# Fitting a minibinder to a bacterial DUF7448 protein

The surface covered by the binder ran across several strands of a bacterial DUF7448 domain-containing protein and onto the neighbouring loops. It offered nonpolar side chains on the strands, aromatic rings and exposed backbone in the loops, and several acidic groups.

Target sequence: MINSPLVGKIIIGMKIASDKMAVKFETTEGEIIARADADCCSHTWIEHIELPAMGFPAKVVNIESLGIEDVTPEDDDCGCTLAYICKITTNRGELILDYRNESNGYYGGNLVWPDDTGFYGGVSGQNISNEDWVEVNE

Starting sequence of the 85-residue minibinder: MFRFLKFLGKKSYTDEELDEIMKDAEKNVDEFIRNFPDKEVIKKLFMAQVFLLGFIHENLSKEQKRKLNLNIQKLQMKVMERLRQ

This is the structural model for those sequences.
């Protein structure tokens, strides 16, 4: 179970940063942003978002990690790509965040919620402006 | 604790040796979480483990590196869940 201010909130929409390094949850009580966090010499991004089957508005019940998978392409001689699966359970179905980290096989990634400084010392890779947000529709 | 240190300094590792290293790393994380109430100590011990595993990682095959990295990242998630409690 992940401690996040999103738990208990009602999501009415979502946006993703154009560089894929942040997601914005639009809720009835304001915006909540989760940001990619990466160890030195690696890159973390949000690859895919699966929206709740019954759509928004959706009240968040729980957030949990489903695990980590090695999704490194077979032709990648020196790299390692991990996929991290975060499940957000709502009263309208599950919302899935698939975020990834690419490295030389020694580093990793994380998704940082508000009031969390991040595991790697609080570095999300990049700042994101509101002008760079893209609506998540599917 | 840190029993995998007996494997340091090798030029290569068998899959069985890597499995033993990863199993010990898992045990150590369980012990960190169980035995230390201070979250900063748990984080520091885990980061020390990752640092020491780096010396093994340098001498692993491509497939072994991916396997060890996956193991390390699963353990990191377990530590982070504890730190957030």
């Amino acid at each position: 179970m992940i401690n996040s201010p999103l738990v208990g909130k009602i999501i009415i929409g979502m946006k993703i940063a154009s560089d894929k390094m942040a997601v914005k949850f639009e809720t009835t009580e304001g915006e909540i942003i989760a940001r990619a966090d990466a160890d030195c010499c690696s890159h973390t991004w949000i690859e895919h978002i699966e929206l709740p089957a019954m759509g928004f508005p959706a009240k968040v019940v729980n957030i949990e990690s489903l695990g980590i998978e090695d999704v490194t392409p077979e032709d990648d001689d020196c790299g390692c790509t991990l996929a991290y699966i975060c499940k957000i359970t709502t009263n309208r179905g599950e919302l899935i965040l698939d975020y990834r980290n690419e490295s030389n096989g020694y580093y990793g990634g994380n998704l940082v919620w508000p009031d969390d400084t991040g595991f790697y010392g609080g570095v999300s890779g990049q700042n994101i402006s509101n002008e760079d947000w893209v609506e998540v529709n599917e | 604790m840190f029993r995998f240190l007996k494997f340091l300094g090798k030029k290569s590792y068998t899959d069985e040796e890597l499995d033993e290293i990863m199993k010990d790393a898992e045990k150590n994380v369980d012990e960190f979480i169980r035995n230390f109430p201070d979250k900063e100590v748990i984080k520091k011990l885990f980061m020390a483990q990752v640092f020491l595993l780096g010396f093994i990682h340098e001498n692993l095959s491509k497939e072994q590196k991916r396997k060890l990295n996956l193991n390390i990242q699963k353990l990191q998630m377990k530590v982070m869940e504890r730190l957030r409690q």

The binder's helix 3 lay against the target loops bearing Tyr106 and Phe119. Its helix 4 stretched from the target's Asp70 and Asp77, across Ile68, Leu82 and Tyr84, to Asp116. All structures and all effects on binding described here were predicted by computation, and none was measured.

## Step 1: L70E and V79G

The change was L70E with V79G, and the predicted effect was a looser hold on the target. In helix 4, Leu70 had rested against the target's Ile68 and Glu69, while Val79 had only grazed Phe119. The variant could not be placed reliably and was dropped. A glutamate may have been repelled by Glu69, and glycine may have weakened the helix, but the two effects were not separated.

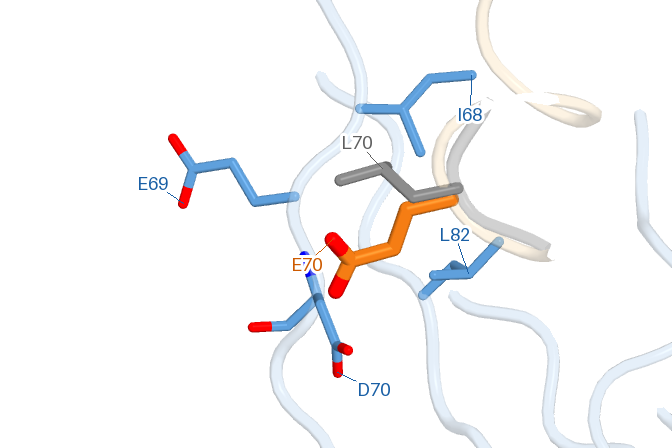
L70E overlaid on the earlier design's pose, with the old side chain in gray, the new one in orange and the target's Ile68, Glu69, Asp70 and Leu82 in blue. In every panel, a dashed line is a polar contact in that particular model; some don't hold up in repeat predictions, and the text doesn't count them.

## Step 2: V50P

What V50P did to predicted binding, relative to the starting design, was essentially nothing. Val50, in helix 3, had hydrogen-bonded through its backbone to the target's Tyr106. Proline often distorts helices, but the variant's position was too uncertain for its contacts to explain the result. The starting design remained the best design so far.

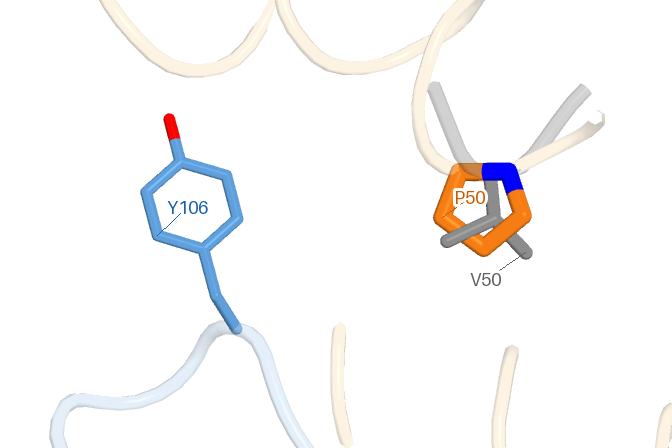
V50P beside the target's Tyr106.

## Step 3: V50W and H57F

The computed verdict on V50W with H57F was improved binding. Trp50 kept valine's backbone hydrogen bond to the target's Tyr106, added a bond to that residue's backbone, and lay against Tyr106 and Tyr120. Farther along helix 3, Phe57 covered the target's Gly105 and Tyr106 as histidine had. It gave up the hydrogen bond to the Gly105 backbone, which the binder's Asn69 now made. More aromatic surface plausibly suited these tyrosine-rich loops, although neither substitution could be credited alone. Both were carried forward.

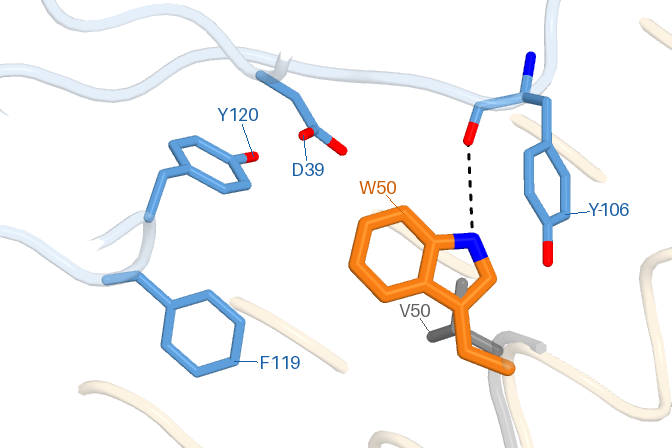
V50W among the target's Asp39, Tyr106, Phe119 and Tyr120.

## Step 4: Q73N

Q73N rendered the binder more potent in its predicted binding. In helix 4, Gln73 had touched the target's Leu82 and Gly108 and hydrogen-bonded to Tyr84. Asparagine, one methylene shorter, left Gly108, kept the other contacts and added a hydrogen bond to the backbone of the target's Tyr107. The shorter reach apparently positioned the amide better, even though the binder's Gln76 lost its bond to the target's Tyr120. Asn73 was kept.

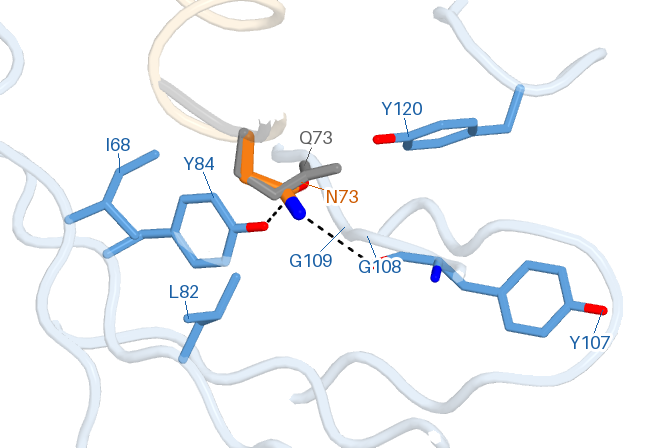
Q73N with the target's Leu82, Tyr84, Tyr107 and Gly108.

## Step 5: L68F

With L68F, the modelled hold on the target became far tighter. Leu68, in helix 4, had made no consistent contact with the target. Phenylalanine reached the target's Tyr106, and the binder's Phe57 gained a contact with the target's Asn104. The larger ring probably recruited an idle position into the interface, letting both helices grip the same loop. Phe68 joined the best design so far.

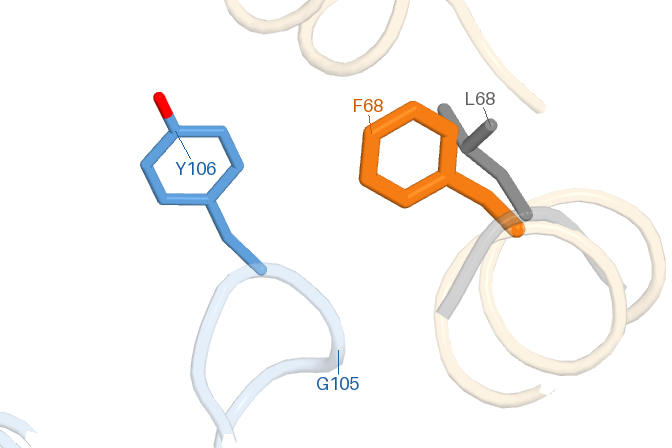
L68F beside the target's Gly105 and Tyr106.

## Step 6: M77Q and M80I

Relative to the best design so far, M77Q with M80I did essentially nothing to computed binding. In helix 4, Gln77 met the target's Ile68 and Tyr84 just as methionine had. Ile80 retained the contact with the target's Phe119 and added Asn110, while the binder's Gln76 regained its bond to Tyr120. The extra contacts brought no evident advantage, and the pair was set aside.

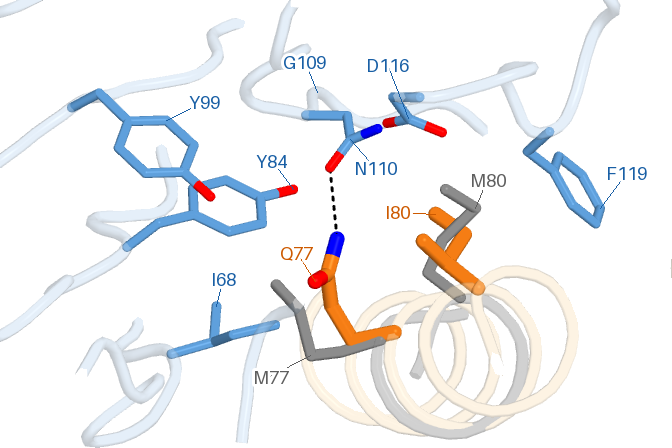
M77Q and M80I near the target's Ile68, Tyr84, Asn110 and Phe119.

## Step 7: I72K and M77Q

The predicted verdict on I72K with M77Q was unchanged binding. Ile72, in helix 4, had lacked a regular partner, whereas lysine formed a salt bridge with the target's Asp39 and a hydrogen bond to the Tyr106 backbone. However, the binder's Trp50 lost its own bond to that backbone and its contact with Tyr107, and Gln77 no longer reached the target's Tyr84. Gains and losses may have cancelled. Neither substitution was adopted at this step.

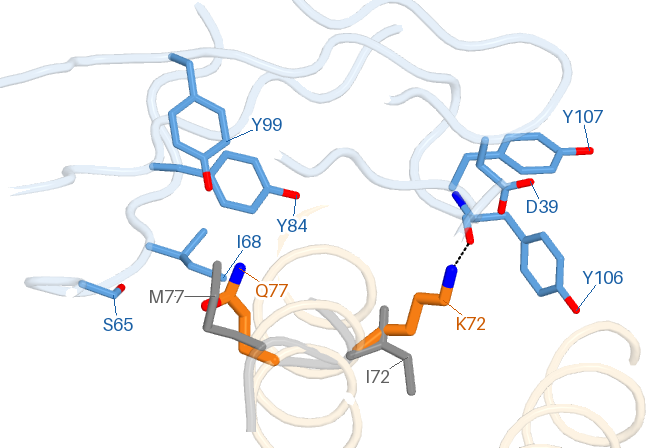
I72K and M77Q with the target's Asp39, Ile68, Tyr84 and Tyr106.

## Step 8: W50V, E81L and L83R

W50V, E81L and L83R left the binder neither more nor less potent in modelled binding. Valine stayed on the target's Tyr106 but gave up tryptophan's extra hydrogen bond and its reach to Tyr107 and Tyr120. In helix 4, the previously unengaged position 81 found the target's Ile2, while position 83 let go of Phe119. The binder's Lys39 and Lys43 formed salt bridges with the target's Asp116, although its Glu40 brought a like charge close. This apparently even exchange was not retained.

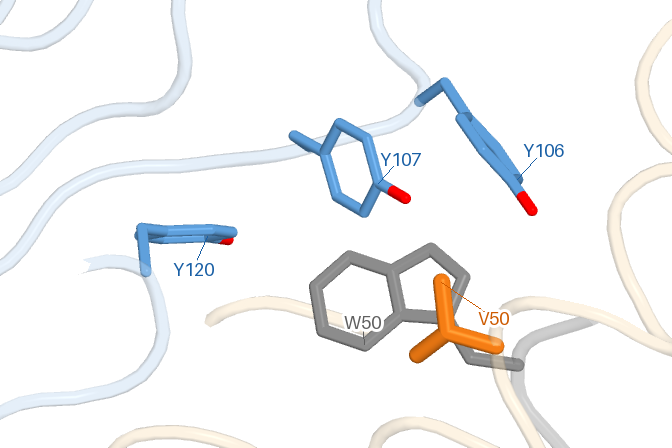
W50V beside the target's Tyr106, Tyr107 and Tyr120.

## Step 9: R66Y and F68H

The change was R66Y with F68H, and the expected hold was far looser. Arg66, in helix 4, had formed a salt bridge with the target's Asp70 and lain against Thr72 and Cys80, while Phe68 had met Tyr106. No dependable arrangement emerged for the variant, which was discarded. Loss of the positive charge, a more polar ring at position 68, or both could have been responsible.

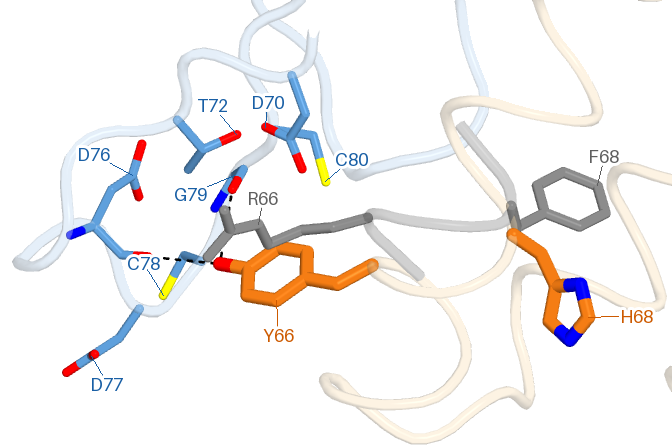
R66Y and F68H, shown with target residues including Asp70, Thr72, Asp77 and Cys80.

## Step 10: R66M

What R66M did to predicted binding was reduce it sharply. Methionine, long and flexible but uncharged, could form no salt bridge and only brushed the target's Asp70, Thr72 and Cys80. Because this substitution came alone, it isolated the importance of Arg66 and suggested that the acidic site needed a positive charge as well as reach. Arginine stayed.

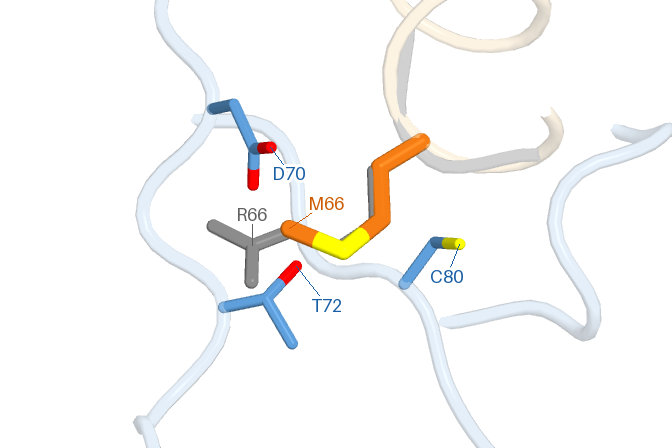
R66M facing the target's Asp70, Thr72 and Cys80.

## Step 11: R84K

The verdict on R84K was essentially unchanged computed binding. At the end of helix 4, lysine preserved arginine's salt bridge with the target's Asp116 but lost its hydrogen bond to the Leu111 backbone. Elsewhere, the binder's Gln76 again bonded to Tyr120. Either positive side chain seemed adequate here, and Arg84 was left in place.

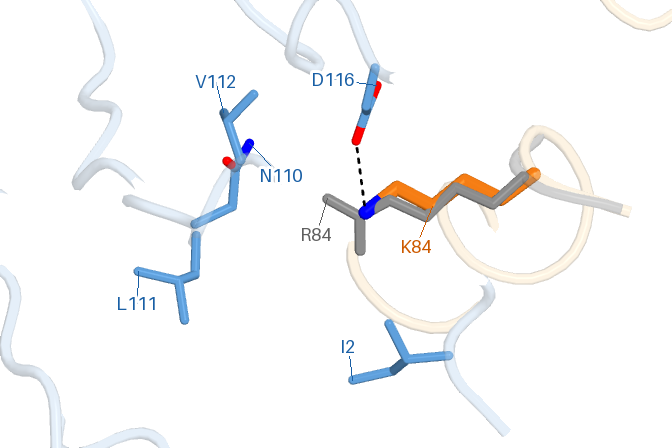
R84K near the target's Leu111, Val112 and Asp116.

## Step 12: R66E and M77A

R66E with M77A rendered the binder far less potent in predicted binding. Its position on the target became uncertain, so only the old contacts offered clues. Glutamate would have set a negative charge opposite the target's Asp70, and alanine was probably too short to replace methionine against Ile68 and Tyr84. The result agreed with R66M, although the share due to M77A was unknown. Both were rejected.

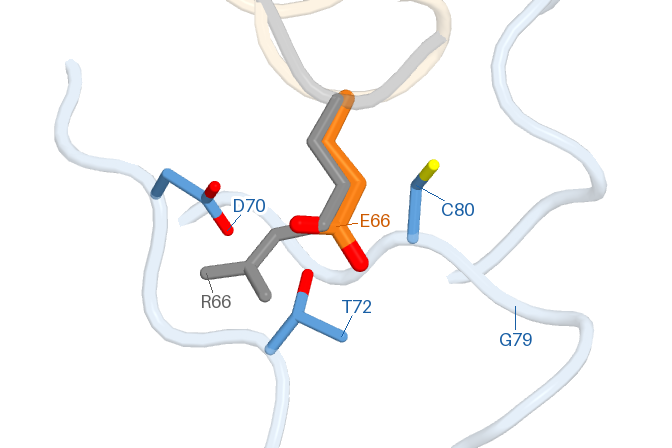
R66E overlaid on the earlier design's pose, beside the target's Asp70, Thr72, Gly79 and Cys80.

## Step 13: W50V, I72K and M80I

With W50V, I72K and M80I together, the computed hold was tighter. Val50 made a smaller footprint than tryptophan but still touched the target's Tyr106. Lys72 hydrogen-bonded to the Tyr106 backbone, this time without a salt bridge, and Ile80 added the target's Asn110 to its contact with Phe119. The binder's Gln76 bonded to Tyr120, while its Met77 lost touch with Ile68.

Each substitution had already appeared in a combination that made little difference. Perhaps lysine became useful once tryptophan no longer competed for the same backbone, but no variant isolated that effect. All three were carried forward.

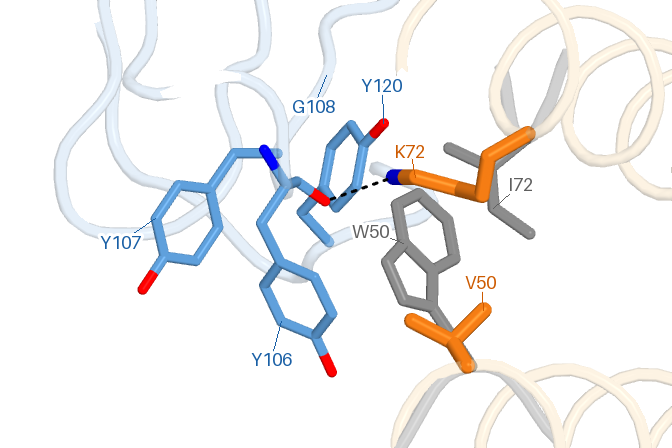
W50V and I72K around the target's Tyr106, Tyr107, Gly108 and Tyr120.

## Step 14: F57M

Relative to the best design so far, F57M greatly reduced modelled binding. Phe57 had spanned the target's Asn104, Gly105 and Tyr106, and methionine lost the Asn104 contact. A flat, rigid ring may have fitted this loop better than a flexible chain, though so small a change in contacts did not fully explain so large a loss. Phe57 was retained.

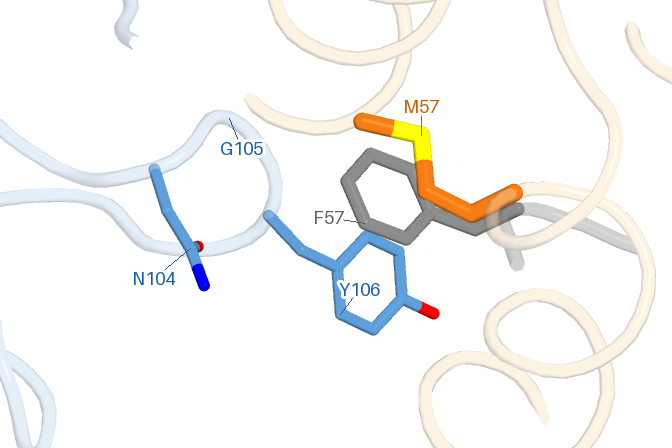
F57M against the target's Asn104, Gly105 and Tyr106.

## Step 15: V50M, R66L and R84K

The predicted verdict on V50M, R66L and R84K was much reduced binding. The original residues had engaged the target's Tyr106, Asp70 and Asp116, respectively, but their replacements could not be located with confidence. Since R84K alone had been tolerated and R66M had not, the uncharged Leu66 was the likeliest cause, with a contribution from Met50 still possible. The variant was dropped.

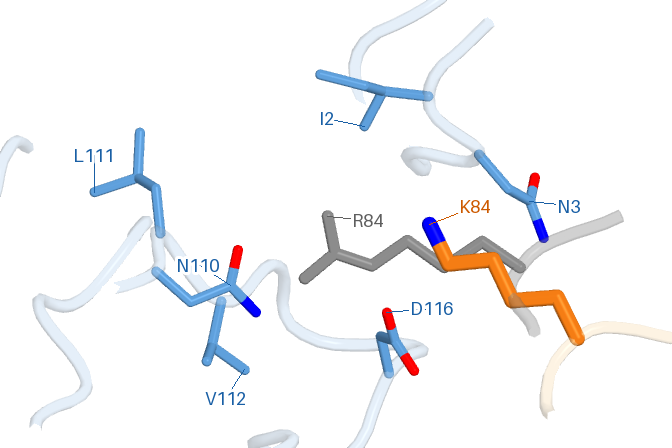
R84K with the target's Ile2, Asn3, Leu111 and Asp116.

## Step 16: F57H, N69H and K72I

F57H, N69H and K72I rendered the binder far less potent in computed binding. His57 kept phenylalanine's contacts and hydrogen-bonded to the backbone of the target's Asn104. His69, in helix 4, kept asparagine's contacts, touched the target's Thr81, and bonded to Asn101, Ser103 and the Tyr107 backbone. Ile72 lost lysine's bond to Tyr106, and the binder's Lys62 traded its salt bridge with Asp77 for a bond to the target's Gly79 backbone. The new hydrogen bonds may not have repaid these losses and the cost of stripping water from two histidines. No single substitution could be blamed, and none was kept.

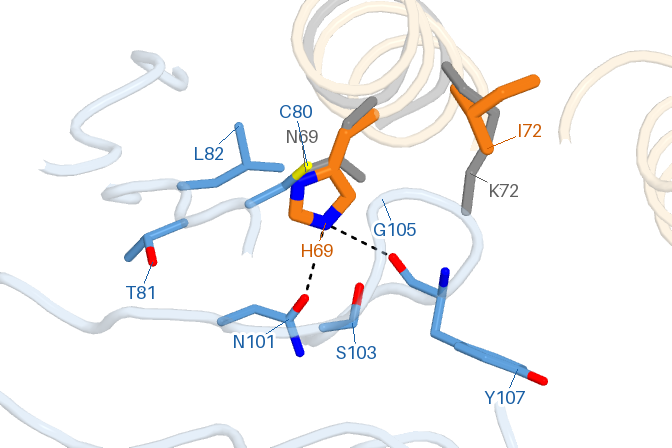
N69H and K72I near the target's Cys80, Leu82, Asn101, Ser103 and Tyr107.

## The resulting design

The best design overall came from step 13. It differed from the start by H57F, L68F, I72K, Q73N and M80I, with position 50 back at valine. Its predicted binding was far better than that of the starting design, and its interface was modelled with confidence.

Final sequence: MFRFLKFLGKKSYTDEELDEIMKDAEKNVDEFIRNFPDKEVIKKLFMAQVFLLGFIFENLSKEQKRKFNLNKNKLQMKVIERLRQ

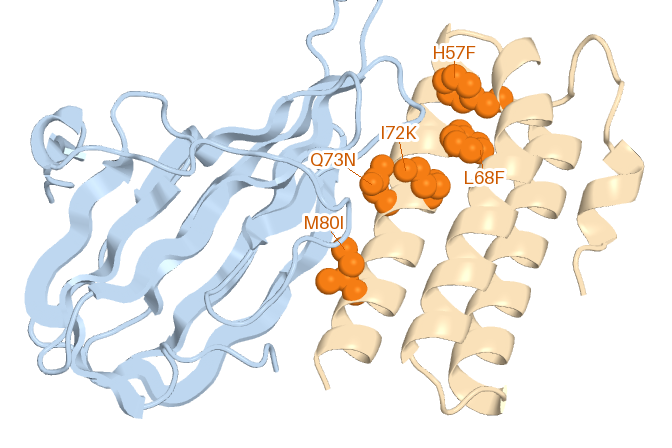
The whole final complex, with the target in pale blue, the binder in pale orange and the side chains that differ from the start as orange spheres.

## What this target wants from a binder

The predictions favored phenylalanines at binder positions 57 and 68 against the target's Tyr106 loop, arginine at 66 opposite Asp70, and the short amide of asparagine at 73 between Tyr84 and the Tyr107 backbone. Single substitutions supported each of these choices, whereas Val50, Lys72 and Ile80 were favored only as a group. Nonpolar binder residues, including Phe46, Met47, Ile80 and Leu83, surrounded the target's Phe119, and either arginine or lysine at 84 served its Asp116.

The predictions disfavored removing the positive charge at 66 or exchanging the ring at 57 for methionine. They also went against Glu70 combined with Gly79, and against histidines at 57 and 69 combined with Ile72, despite the added hydrogen bonds. Above all, they favored a binder that held the Tyr106 loop with aromatic rings while keeping its arginine paired with the target's Asp70.